The binder covers a surface of a DUF1798 family protein from Bacillales made of helices and adjoining loops, where exposed aromatic side chains lie among charged and polar ones. The binder itself is a 63-residue miniprotein with two helices joined by a loop.

Target sequence: MTLYQQTTALLEVCEGCLTRFFTMREQAAVPDFFTDVKPFADEWQPQVNDWAQAATAWLADHPQKYMHAVQIESAKEGLNQVIVQSFYKETSKKRFTDTVFAARYTLNSLQKLLEVQ

Starting binder sequence: MTILEIIIRIIIELIFELAKELKKANGIGDDDDNDDISDLFDDLMQIAVKIFFKLEKIEKELQ

Here is the predicted structure of the unmutated complex.
Amino acid sequence: MTLYQQTTALLEVCEGCLTRFFTMREQAAVPDFFTDVKPFADEWQPQVNDWAQAATAWLADHPQKYMHAVQIESAKEGLNQVIVQSFYKETSKKRFTDTVFAARYTLNSLQKLLEVQ
Amino acid sequence: MTILEIIIRIIIELIFELAKELKKANGIGDDDDNDDISDLFDDLMQIAVKIFFKLEKIEKELQ
Repeated sequence: MTLYQQTTALLEVCEGCLTRFFTMREQAAVPDFFTDVKPFADEWQPQVNDWAQAATAWLADHPQKYMHAVQIESAKEGLNQVIVQSFYKETSKKRFTDTVFAARYTLNSLQKLLEVQ
Repeated sequence: MTILEIIIRIIIELIFELAKELKKANGIGDDDDNDDISDLFDDLMQIAVKIFFKLEKIEKELQ
């Protein structure tokens, strides 16, 4: 996958995590760690880590005024957290939504930079 | 079910019960989304899940 495709897939994961979080709260649902949470994390956390490596390497080759490796590392950490947090209605709503929106902003910003290539 | 799977299920359940009992003891409603106990739940869950994945990786590498 290209960096653009990886970035786009993670934007879709952000929207899915938001939907899941509010669905779990609305339904007062309780996930099972091994049938629900772990399979999703196993699918996406490696892809988040691969994206962060590729994005950091791209920024080293294409210096930007307003995007640096530190924003990529923050988005990586946030995405890895919300992938799990999205399943639990007990997750702090403010912290969860702030984390998703920060990651989404970084992903959107990178996607726009890649489009002008 | 492996021993690791049993342990993580117990740890996750204990985190749930701790957060619930702390909210009850502090008069915090289940609908309060911006409280220190919800933040503690998040932190404990992140740690527990991270430790589980690290142990699972080590177990697979030792096979």

All structures and binding effects described here are computed, not measured. Each design is made from the parent, the best binder so far, and its replacements are carried forward only if it outperforms that parent.

## Design 1: I12Y

Consider I12Y in the binder's first helix, where isoleucine packs on target F33. Relative to the parent, predicted affinity is lowered. The tyrosine keeps F33 and adds packing and a hydrogen bond with target Y88, but binder V49 loses F33. The larger ring may disturb the neighboring packing.

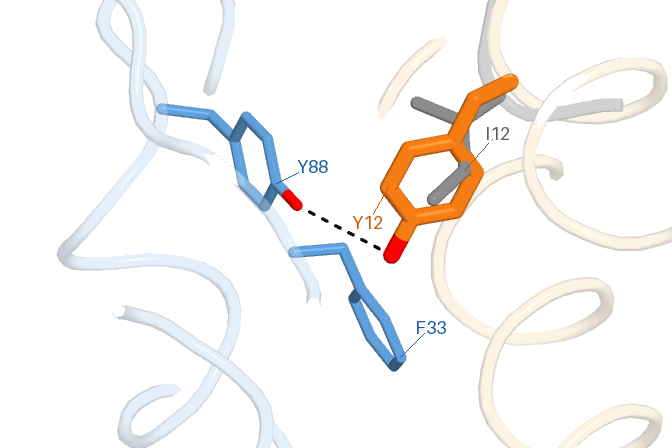
I12Y with target F33 and Y88; in close-ups, the old side chain is gray, the new one orange and target residues blue. The close-ups each come from a single predicted structure, whose polar contacts are dashed; the text counts only contacts that most of the models share.

## Design 2: F16R and F41A

Binder F16, in the first helix, and F41, in the second, both rest on target Y88 and E90, with F41 also reaching T91. Under F16R and F41A, the modelled interface becomes much weaker. The arginine retains its partners, adding target V30 and a salt bridge to E90, but the alanine makes no steady contact. Binder M45 loses Y88 while I12 gains it. Removing the ring at 41 is a plausible cause, though neither replacement is isolated.

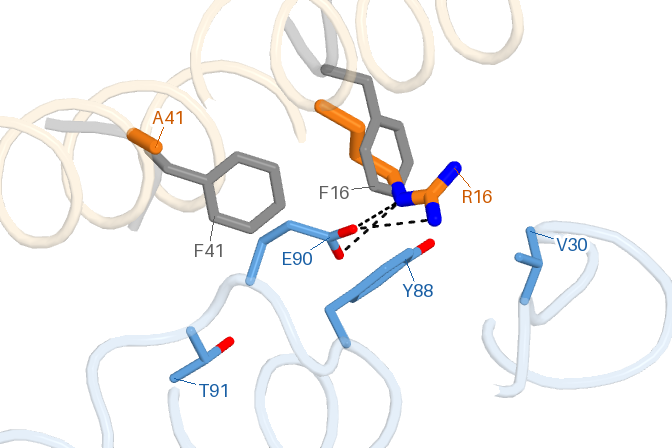
F16R and F41A with target V30, Y88, E90 and T91.

## Design 3: D33N

D33N alters a binder loop residue that forms a salt bridge with target R25 and touches K93. Binding holds steady, per the model. The asparagine only grazes R25; meanwhile binder S38 gains a hydrogen bond to the target E90 backbone, and binder Q46 loses one to target Q81. The salt bridge seems dispensable.

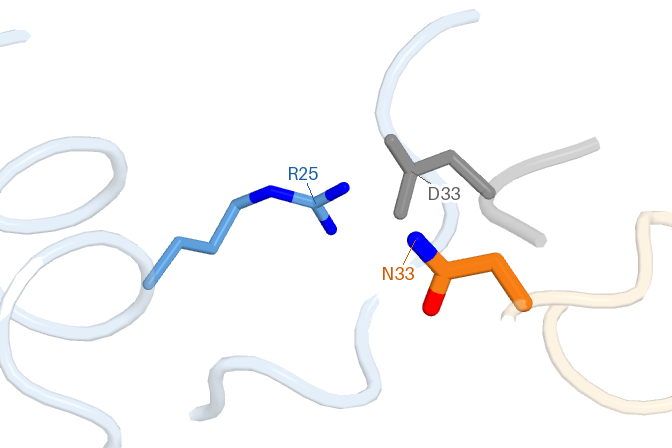
D33N near target R25, with the old binder laid onto the new pose.

## Design 4: E56V

Binder E56, late in the second helix, pairs with target K38 but lies near the like charge of target D42. Carrying E56V, the modelled complex appears less stable than the parent. Valine makes no lasting contact, suggesting that the salt bridge is worth more than any repulsion it brings.

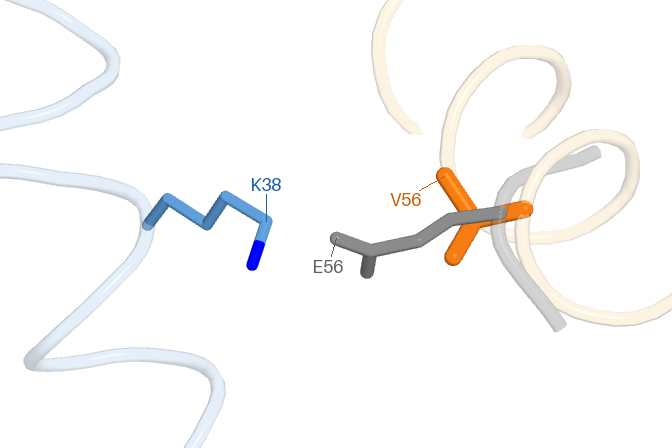
E56V beside target K38.

## Design 5: F53Y

F53Y adds a hydroxyl to a second-helix ring that packs on target K38 and A41. This variant is predicted to perform better and becomes the parent. The tyrosine trades that packing for a hydrogen bond to target D42, which probably explains the gain, as carboxylates are good acceptors. Elsewhere, binder N34 gains a hydrogen bond to the target K94 backbone, and binder Q46 loses its bond to Q81.

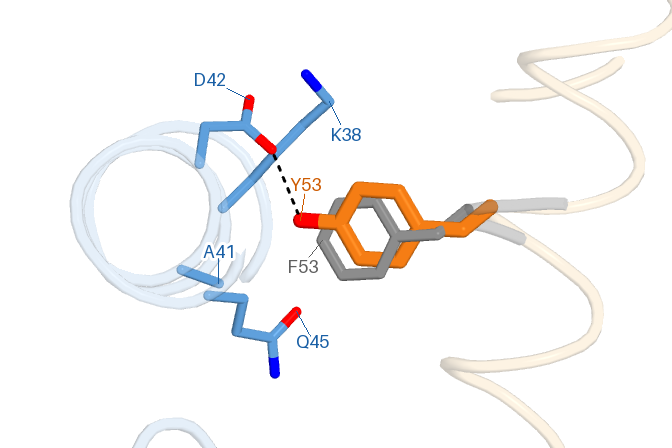
F53Y with target K38, A41, D42 and Q45.

## Design 6: R9L

Consider R9L, at a first-helix arginine that forms a salt bridge with target D32 and lies against target F34. Predicted affinity is essentially unchanged. Leucine keeps only the F34 contact, and binder Y53 settles against target K38. Nonpolar packing apparently suffices at position 9.

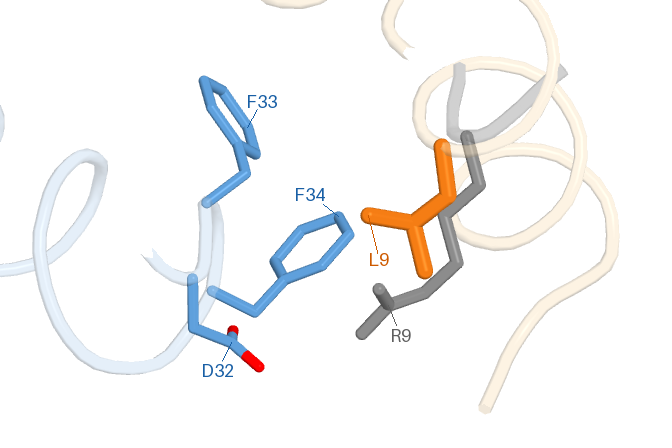
R9L with target D32, F33 and F34.

## Design 7: F52K

Binder F52, in the second helix, sits against target F33, F34 and K38. Under F52K, the predicted interface becomes far weaker. No reliable pose emerges, so new contacts cannot be assigned. A flexible cation is presumably a poor substitute for a ring beside two phenylalanines and a lysine.

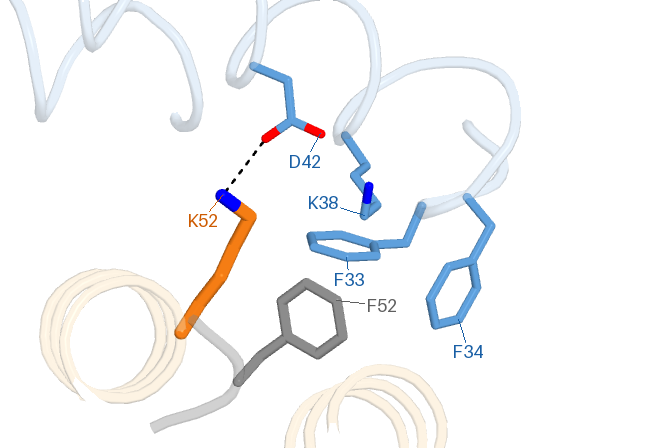
F52K with target F33, F34, K38 and D42.

## Design 8: D42E and F52H

D42E lengthens a second-helix binder residue that packs on target T91 and S92 and hydrogen bonds to the S92 backbone. F52H changes the ring lying on target F33, F34 and K38. Binding drops sharply, per the model, and the binder's placement is uncertain. Either the longer acid or the smaller, more polar ring could be responsible.

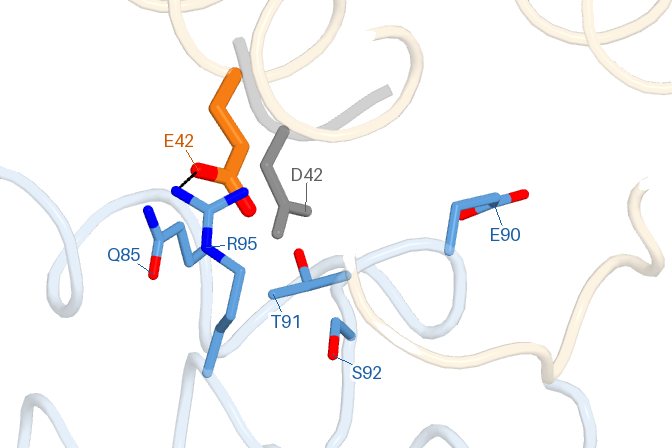
D42E with target Q85, E90, T91, S92 and R95.

## Design 9: R9K

R9K shortens the binder side chain that meets target D32 and F34 while preserving its charge. The modelled complex appears as stable as the parent. Lysine stays on F34 without the salt bridge, again suggesting that this charge pair contributes little.

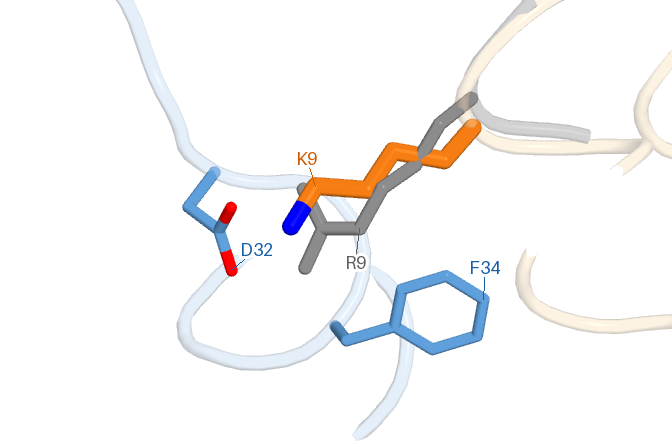
R9K with target D32 and F34.

## Design 10: F41I and D43N

In the second helix, binder F41 packs on target Y88 and E90, and binder D43 pairs with target R95. The variant with F41I and D43N is predicted to perform worse than the parent. Isoleucine finds no steady partner, while asparagine holds R95 through a hydrogen bond. Binder D39 and D42 loosen from target S92 and binder N34 from K94, although Q46 regains its bond to Q81. Lost ring packing, lost charge or both may be to blame.

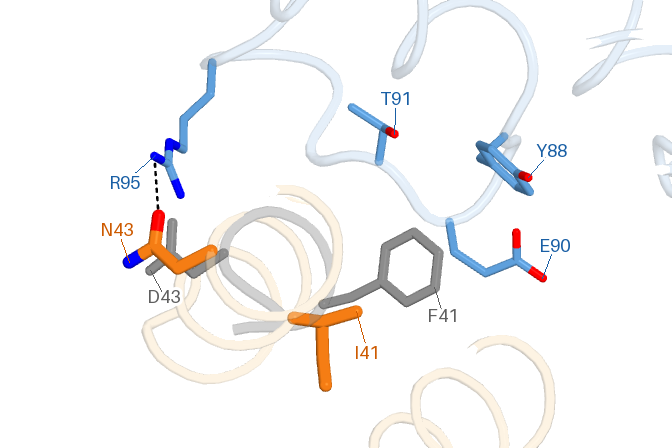
F41I and D43N with target Y88, E90, T91 and R95.

## Design 11: E5S and R9K

Consider E5S with R9K, at first-helix positions that both touch target F34, with R9 also bridging to D32. Predicted affinity is greatly lowered. Serine still touches F34, but lysine has no stable contact. Since R9K alone is tolerated on this parent, the result implicates E5S, at least in this combination. The contacts do not readily explain so large a loss.

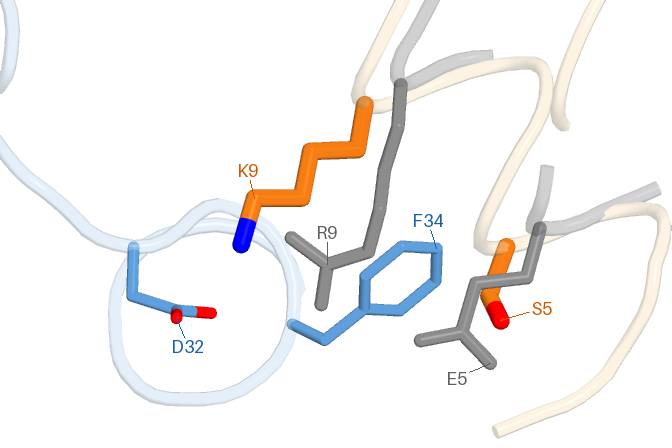
E5S and R9K with target D32 and F34.

## Design 12: F16Q and D39N

Binder F16 rests on target Y88 and E90. Binder D39, in the second helix, hydrogen bonds to target S92 and engages R95 through packing, a salt bridge and a backbone hydrogen bond. Under F16Q and D39N, the modelled interface becomes stronger, and both pass into the new parent. Glutamine touches only E90, and asparagine keeps packing and hydrogen bonding with R95. Binder D33, N34 and Q46 lose contacts with target K93, K94 and Q81, respectively. These thinner contacts do not explain the gain, and neither replacement can be credited alone.

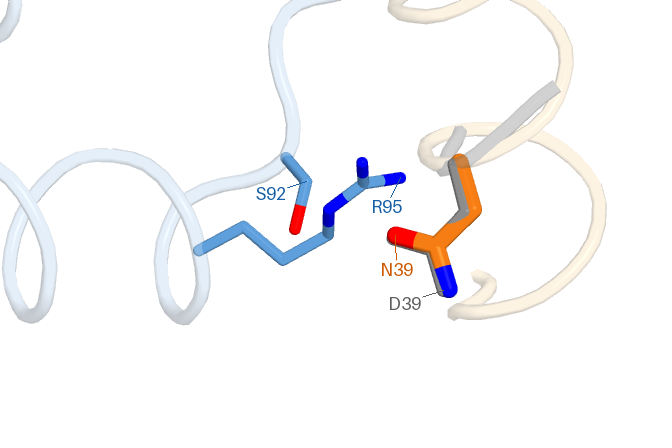
D39N with target S92 and R95.

## Design 13: S38L and D42L

S38L and D42L alter second-helix binder residues that both touch target S92. Binder D42 also packs on T91, hydrogen bonds to the S92 backbone and pairs with R95. Binding falls steeply, per the model, leaving no dependable pose. Leucines probably suit this polar patch poorly, though their separate effects are unknown.

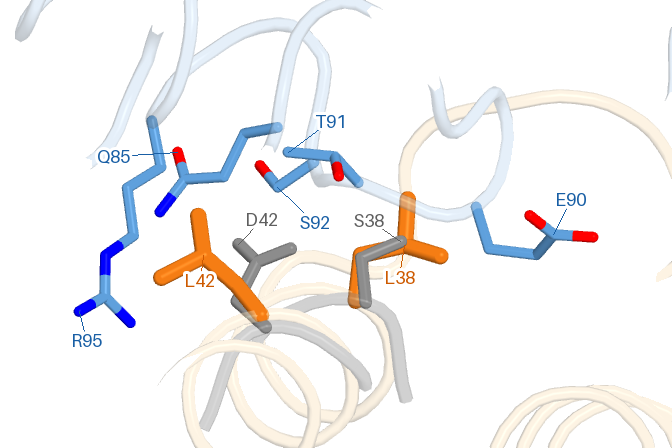
S38L and D42L with target Q85, E90, T91, S92 and R95.

## Design 14: F52Y

F52Y adds a hydroxyl to the binder ring that contacts target F33, F34 and K38. The modelled complex appears about as stable as the parent. Tyrosine preserves the same packing. Given the lysine and histidine designs, a six-membered aromatic ring seems to be what this site favors.

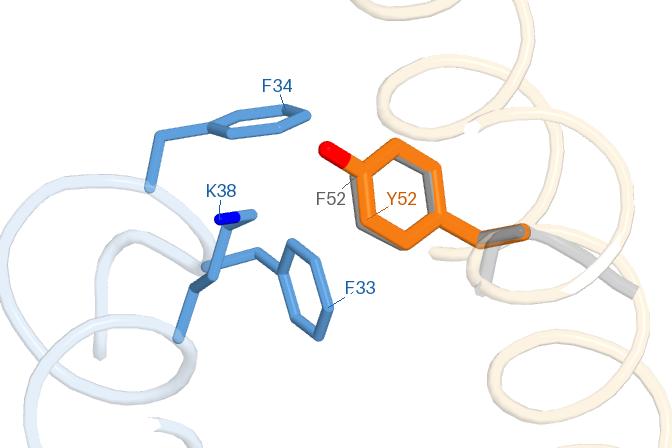
F52Y with target F33, F34 and K38.

## Design 15: M45E

Binder M45, midway along the second helix, lies on target Y88. The M45E variant is predicted to perform worse than the parent. Glutamate touches both Y88 and target V84, and binder Q46 returns to Q81. The cost of placing a charge against largely nonpolar side chains likely outweighs the added contact.

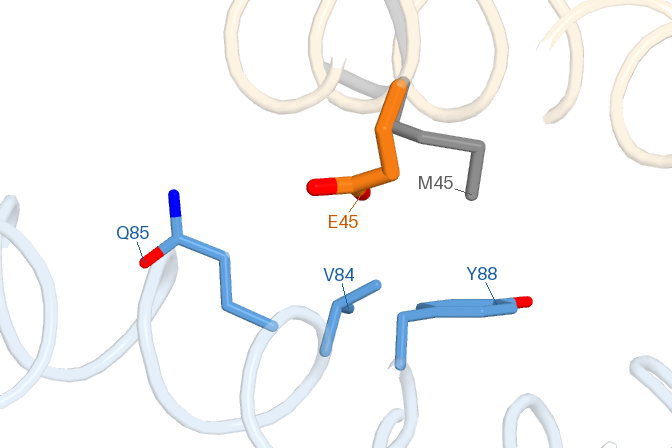
M45E with target V84, Q85 and Y88.

## Design 16: R9K and I11T

Consider R9K with I11T in the first helix, where R9 meets target D32 and F34 and I11 has no steady target partner. Predicted affinity is neither raised nor lowered. Here lysine keeps both the salt bridge and the packing, while threonine stays off the interface, which probably explains the tolerance.

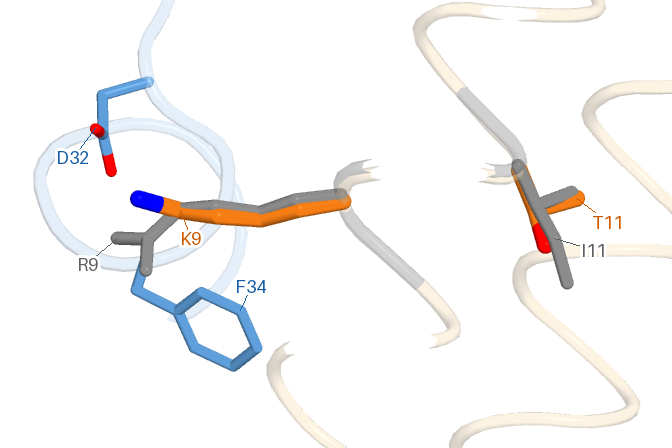
R9K and I11T with target D32 and F34.

## Design 17: I8V and R9K

Binder I8 packs on target F34 one helical turn from E5, next to R9, which contacts target D32 and F34. Under I8V and R9K, the modelled interface is about as strong as the parent's. Valine retains F34, whereas lysine only brushes D32 and F34. A slightly smaller nonpolar residue appears adequate at position 8.

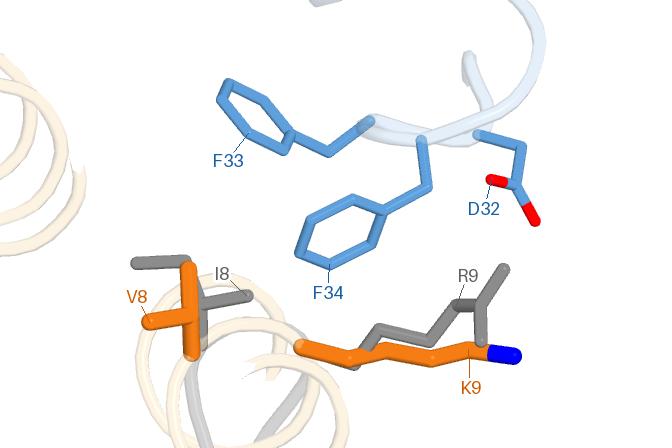
I8V and R9K with target D32, F33 and F34.

## The resulting binder

The best binder overall is design 12, which carries F16Q, D39N and F53Y. It is predicted to bind far better than the starting sequence, with a confidently modelled interface.

Final binder sequence: MTILEIIIRIIIELIQELAKELKKANGIGDDDDNDDISNLFDDLMQIAVKIFYKLEKIEKELQ

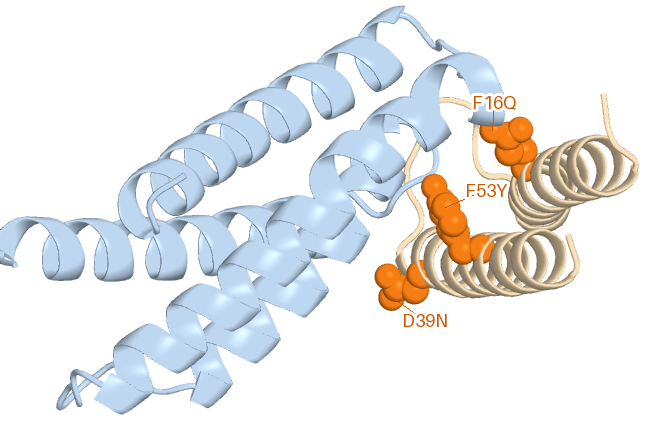
The whole final complex, with the target pale blue, the binder pale orange and side chains that differ from the start as orange spheres.

## What the target favors

The predictions favor nonpolar packing around target F33, F34, V84 and Y88. On the binder, this means phenylalanine or tyrosine at 52, isoleucine rather than tyrosine at 12, and methionine rather than glutamate at 45. Phenylalanine at 41 also looks worth keeping, although it changes only in paired replacements.

Around that packing, they favor specific polar partners: binder Y53 for target D42, binder E56 for target K38, and binder S38 and D42 at the target's T91, S92 and R95 patch. The evidence for binder S38 and D42 comes from paired changes, and Q16 and N39 are likewise supported only together. Binder E5 is best retained, while positions 8, 9, 11 and 33 accept the replacements tried.

The predictions argue against lysine at binder position 52, leucines at 38 and 42 together, and choosing a replacement merely because it adds contacts.